Nanobody substitutions against a DUF29 protein

The target is a DUF29 domain-containing protein from Oscillatoriophycideae: MGRSEKTAVKSLSLQITIHLLLYQFWTTERERNSNHWAAEMITFRVQLEDKLTTDLSKFLELELDNIYENARLIAEKKTGLKNLPIICPYSLTQILEKQWFPDTDNQ

The starting nanobody, numbered sequentially along its chain, is: QVQLQQSGGGLVQAGGSLRLSCAASGRTDNLLTMGWFRQAPGKEREFVGGIKLVGSTTTYADSVRGRFTISRDDAKATVYLQMNSLKPEDTAVYYCATGLAVTPLELLTDESIWGQGTQVTVSS

Predicted complex (target, then binder):
Amino acid sequence: MGRSEKTAVKSLSLQITIHLLLYQFWTTERERNSNHWAAEMITFRVQLEDKLTTDLSKFLELELDNIYENARLIAEKKTGLKNLPIICPYSLTQILEKQWFPDTDNQ
Amino acid sequence: QVQLQQSGGGLVQAGGSLRLSCAASGRTDNLLTMGWFRQAPGKEREFVGGIKLVGSTTTYADSVRGRFTISRDDAKATVYLQMNSLKPEDTAVYYCATGLAVTPLELLTDESIWGQGTQVTVSS
């Protein structure tokens, strides 16, 4: 049971982080897709908020770098981009905040 | 490493107001809650109120609801406790705390980072 909840919050965090990377860095697709990506991120953030406990927040904080590494690899395959940040540019609060989206004006 | 610096306490007459500040420094970007607690001499530390840093939802102990208000200034990484209609019973050392607890009350019993404390004294 505890493994199932950890897997669920890790998967939701992964999906949010993939979409943050698409939103922030996949500039050629942003005009068409940014509202869709934002809506999916809000959906995943609502689900994550519903599941999060203090123990699970500690788990996510410890796993954040691993989740990001996987999100980066997946985003690179989806987009063909090769220069996504190696180090996670997002904080746990940014991942969780339902209406926060990365600044895209300063590319 | 996170540090909390408190300010704003002091002596005030009953019915008066004070504003406490709790400024966070260091690696503050993964913190989820901030809370205010107080401890009167001979008593256990008790919850006063707190804020979730995601979504900015506030909660308050019944004894202070309607009199105390929590606000934040993200640019300064600072959380405030505005204390109005102060009573002698509010006299205590006030502490702020922060951490990965998902509710502010849990900061009391979880691994939390604590400010140094500030004395509030309310004279009758």

All structures and binding effects here come from computation rather than measurement.

Trial 1. Predicted affinity following D29F+N30S+V54I turns out lower than the starting design's. In CDR1, Asp29 lies against target Ser91 and hydrogen-bonds through its backbone to Ser91 and Thr93, whereas Phe29 finds no steady contact. Ser30 keeps Asn30's hydrogen bonds, and Ile54 in CDR2 keeps Val54's packing. Binder Leu31 gains a bond to target Thr93, but binder Leu32 and Gly55 each lose a contact. The start remains the incumbent, the best design so far.

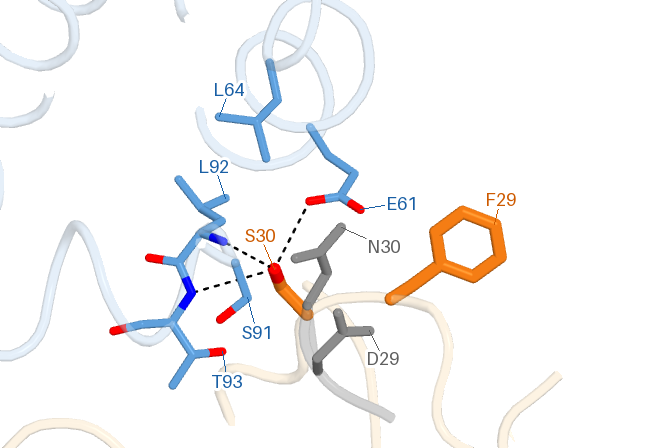
N30S and D29F near target Glu61, Ser91, Leu92 and Thr93, with old side chains gray, new ones orange and target residues blue. The close-ups each come from a single predicted structure, whose polar contacts are dashed; the description keeps to bonds found in a majority of the models.

Trial 2. The expectation is that D29S strengthens binding. Ser29 keeps only the backbone hydrogen bond to target Thr93, so the contacts do not explain the gain. Shedding a negative charge near the target's acidic Glu61 may help. D29S is carried forward.

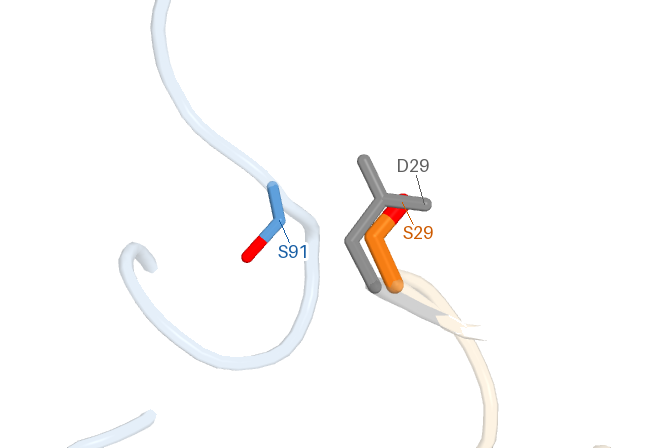
D29S beside target Ser91.

Trial 3. The modelled affinity conferred by N30S+L53W+V54I trails far behind the incumbent's. No reliable binding arrangement emerges. The other two substitutions still allowed one in trial 1, so suspicion falls on tryptophan, which may be too bulky for a CDR2 position where Leu53 only grazes target Glu97.

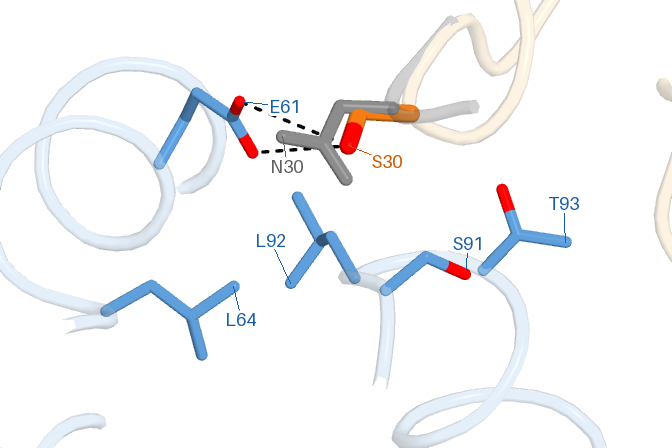
N30S near target Glu61, Leu64, Ser91, Leu92 and Thr93.

Trial 4. Computed affinity following S29R+V54I+L100F turns out much lower. Arg29 reaches the backbone of target Tyr90 and rests on Ser91, while Ile54 preserves valine's contacts. In CDR3, Phe100 packs against target Lys58 and Glu61 as leucine does, but binder Asn30 loses its hydrogen bond to Glu61. The ring may fit less well, though these modest changes hardly explain so large a drop.

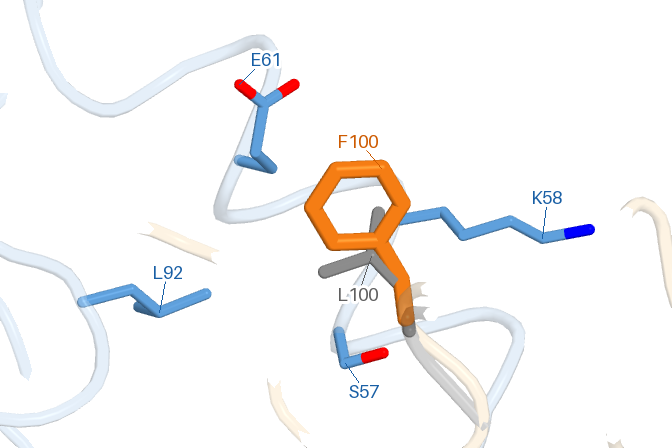
L100F among target Ser57, Lys58, Glu61 and Leu92.

Trial 5. The prediction is that S29I weakens binding. Ile29 leans on target Ser91 but loses the backbone hydrogen bond to Thr93. A branched, nonpolar side chain probably has little to offer this polar stretch of target loop.

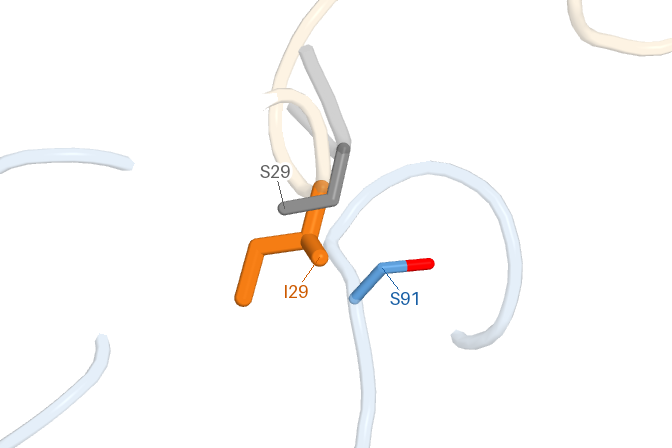
S29I beside target Ser91.

Trial 6. The expected affinity conferred by S29V+N30S+V54I falls short of the incumbent's. Val29 gives up the bond to target Thr93 and merely brushes Glu61. Ser30 retains its hydrogen bonds but stops packing against Glu61. Binder Ile54 slips off target Leu96, and binder Leu32 off target Leu92, suggesting looser coverage of the hydrophobic patch those two target leucines form.

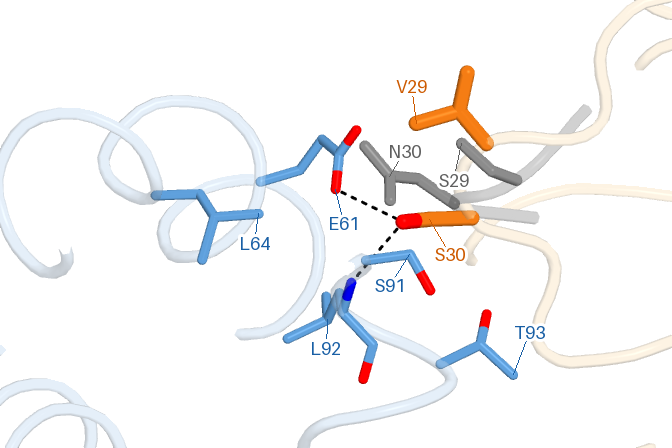
N30S and S29V near target Glu61, Ser91, Leu92 and Thr93.

Trial 7. Predicted affinity following L53F+E111D turns out higher. Phe53 only grazes target Glu97, as leucine did, and Asp111 in CDR3 lacks even Glu111's faint contact with target Lys58. The contacts leave the gain unexplained, and neither substitution can be credited separately. Both join the incumbent.

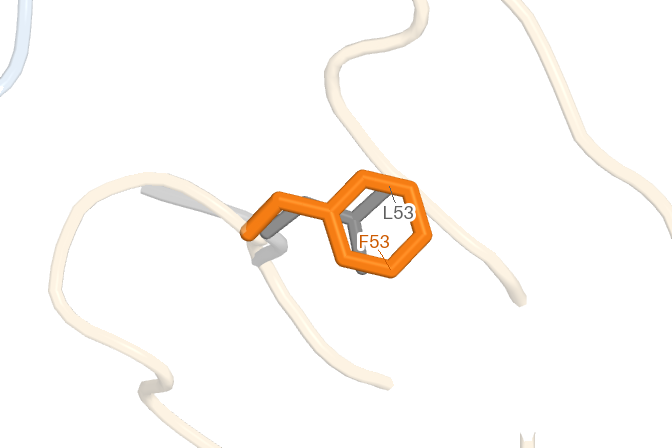
L53F, with no target residue near enough to draw.

Trial 8. The calculation suggests that L32S+L100I weakens binding severely. The nanobody has no convincing placement on the target. Serine is probably too small and polar to replace Leu32 against target Leu92 and Leu96. Isoleucine branches closer to the backbone than Leu100 and may sit differently against target Lys58 and Glu61. Either could be responsible.

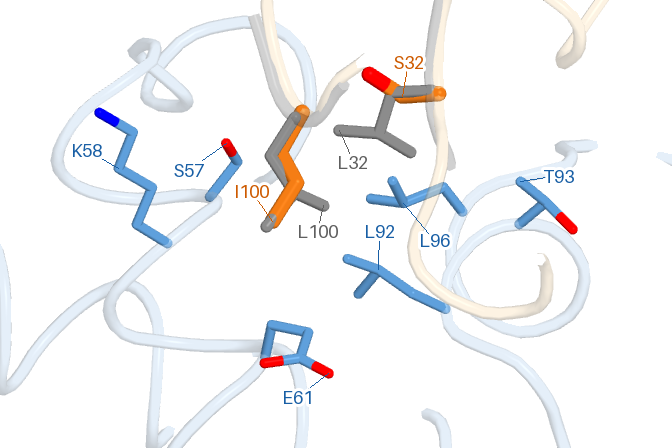
L100I and L32S laid onto the earlier design's pose, near target Lys58, Glu61, Leu92 and Leu96.

Trial 9. The modelled affinity conferred by S29R+S56N+V102I exceeds the incumbent's. Ser29 by now barely reaches the target, whereas Arg29 rests on Ser91 and hydrogen-bonds to the backbones of Cys88 and Tyr90. Arginine's long side chain, with several donors, suits exposed carbonyls. In CDR3, Ile102 keeps valine's contacts with target Leu52, Thr53 and Thr54, and CDR2 position 56 has no steady contact before or after. Arginine is a plausible contributor, although it also appeared in trial 4 and is not isolated here. All three are carried forward.

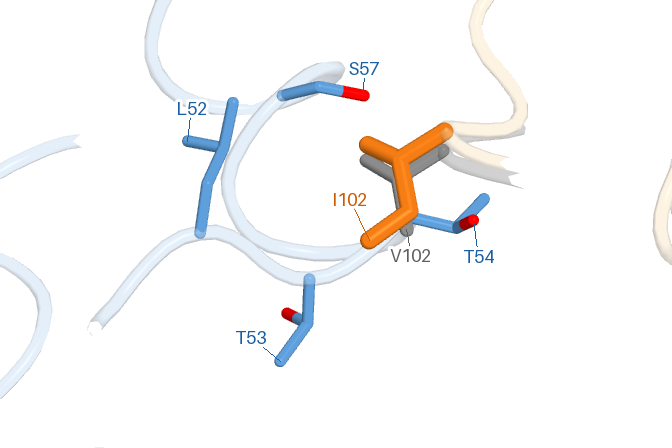
V102I beside target Leu52, Thr53, Thr54 and Ser57.

Trial 10. Computed affinity following L31M+V54Y turns out lower. Met31 preserves Leu31's backbone hydrogen bond to target Thr93. Tyr54 stays on target Leu96 and Glu97 but trades Thr93 for Glu49, perhaps because the ring overshoots valine's niche. Binder Arg27 and Arg29 gain salt bridges to target Glu61, while Arg29 loses Cys88. Extra charge pairs do not guarantee a better prediction.

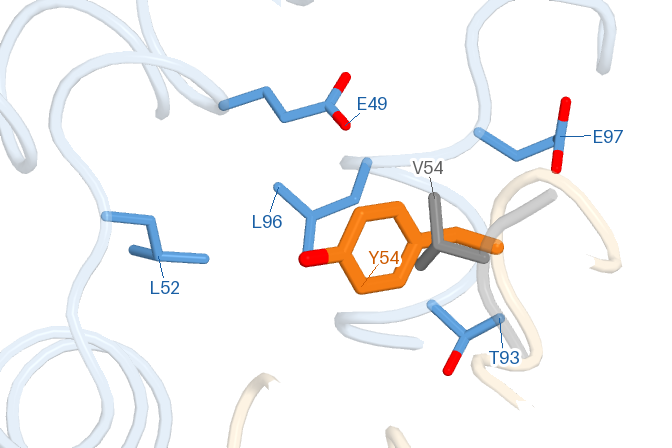
V54Y near target Glu49, Thr93, Leu96 and Glu97.

Trial 11. The expectation is that K52H+D110E greatly weakens binding. The complex cannot be modelled with confidence. Lys52 in CDR2 only skims target Glu49, but histidine would largely remove a complementary charge. Asp110 in CDR3 forms a salt bridge with target Lys58, and glutamate keeps the charge while lengthening its reach, which may spoil the geometry.

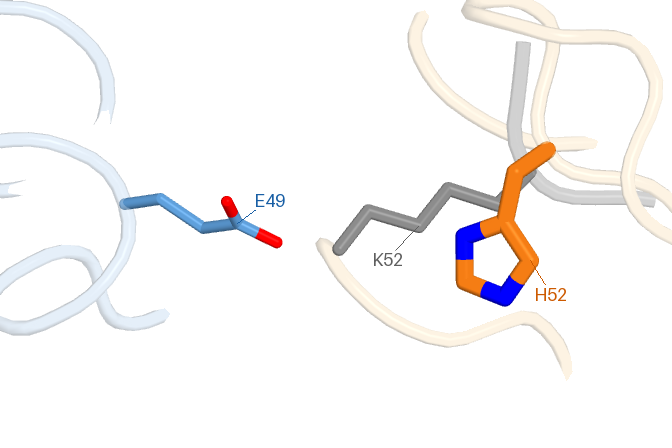
K52H laid onto the earlier design's pose, beside target Glu49.

Trial 12. The predicted affinity conferred by L31R+L32D+D111N falls far below the incumbent's. No dependable pose is found. Leu31 bonds to target Thr93 through its backbone, and Asp111 is at most lightly engaged with target Lys58. The likeliest problem is therefore Asp32, which would press a charge against target Leu92 and Leu96.

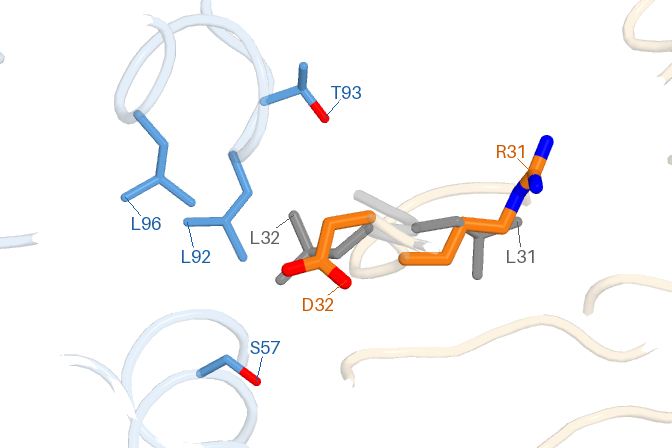
L32D and L31R laid onto the earlier design's pose, near target Leu92, Thr93 and Leu96.

Trial 13. Modelled affinity following L100Y+I102L+D110Y turns out lower. Tyr100 keeps leucine's contacts, and Leu102 keeps isoleucine's while adding target Ser57. Tyr110 settles against target Thr54 but cannot form the salt bridge to Lys58. That is the clearest loss, although the ring at position 100 may also cost something.

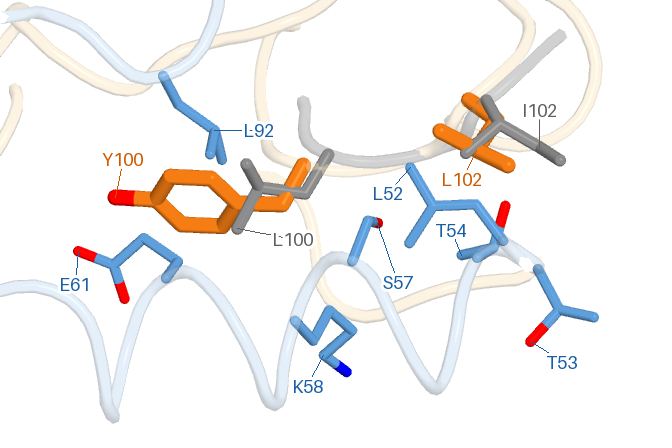
I102L and L100Y near target Leu52, Thr54, Ser57, Lys58 and Glu61.

Trial 14. The prediction is that R29K+L31E+F53L weakens binding. Lys29 contacts target Ser91 but loses arginine's bonds to Cys88 and Tyr90, suggesting that positive charge alone is insufficient. Glu31 loses the backbone bond to target Thr93, and position 53 remains peripheral. Binder Asn30 regains a bond to target Glu61, while binder Ile102 stops packing against target Thr54.

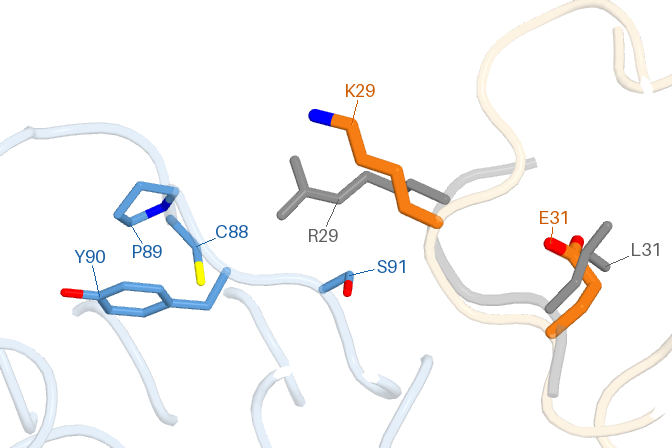
R29K and L31E near target Cys88, Pro89, Tyr90 and Ser91.

Trial 15. The computed affinity conferred by L32G+L100K trails the incumbent's by a wide margin. The nanobody finds no credible position on the target. Glycine removes the side chain that covers target Leu92 and Leu96, and Lys100 would bring a positive charge beside target Lys58, albeit also near Glu61. Every variant lacking Leu32 has fared this way, though each carries other substitutions.

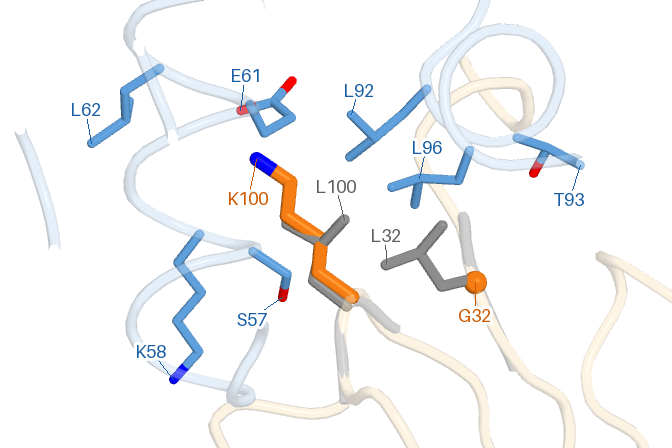
L100K and L32G laid onto the earlier design's pose, near target Lys58, Glu61, Leu92 and Leu96.

Trial 16. Predicted affinity following N30S turns out lower. Ser30 hydrogen-bonds to target Glu61 but loses Asn30's bond to the Leu92 backbone. Binder Arg29 gains contacts with target Leu64, Asp65 and Leu92 while releasing Cys88, and binder Ile102 stops packing against target Thr54. Serine kept the Leu92 bond in trials 1 and 6, so asparagine's advantage may lie in its overall fit.

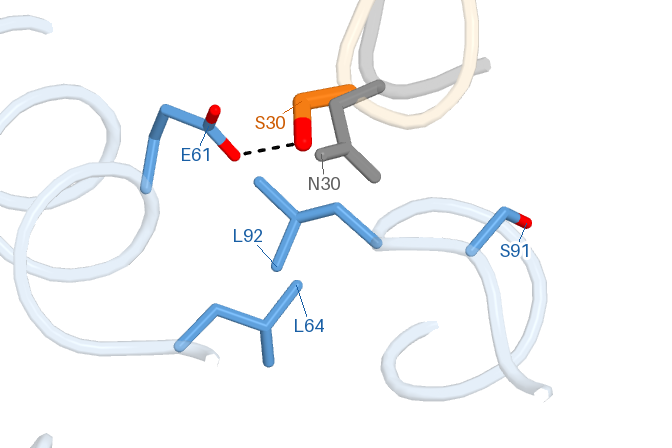
N30S near target Glu61, Leu64, Ser91 and Leu92.

The best design is the incumbent from trial 9, which carries D29R+L53F+S56N+V102I+E111D. It has a confidently modelled interface and is predicted to bind far better than the start.

Its sequence is: QVQLQQSGGGLVQAGGSLRLSCAASGRTRNLLTMGWFRQAPGKEREFVGGIKFVGNTTTYADSVRGRFTISRDDAKATVYLQMNSLKPEDTAVYYCATGLAITPLELLTDDSIWGQGTQVTVSS

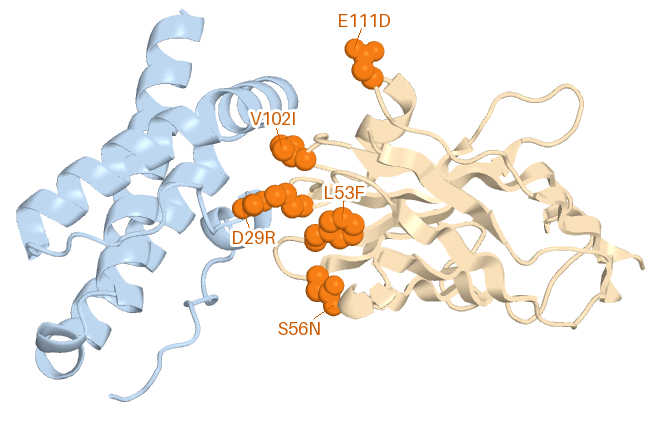
The whole final complex, with the target pale blue, the binder pale orange and side chains that differ from the start as orange spheres.

In CDR1, the predictions favor arginine at position 29 to reach the backbones of target Cys88 and Tyr90, and asparagine at 30 against target Glu61 and Leu92. Binder Leu31 bonds through its backbone to target Thr93, and binder Leu32 covers target Leu92 and Leu96. In CDR2, they favor a compact valine at 54 against target Thr93, Leu96 and Glu97, with binder Gly55 bonding to Glu97.

In CDR3, they favor leucine at 100 against target Lys58 and Glu61, and an aliphatic side chain at 102 against target Leu52, Thr53 and Thr54. These two also bond through their backbones to target Ser57 and Thr54, respectively. Binder Glu106 hydrogen-bonds to target Thr54, and binder Asp110 pairs with target Lys58.

The predictions discourage nonpolar residues at binder position 29, serine at 30, small or charged residues at 32, tryptophan at 53, aromatic rings at 54 and 100, and replacing Lys52 or Asp110. Only the preferences at 29 and 30 draw on single substitutions, so the others are more tentative.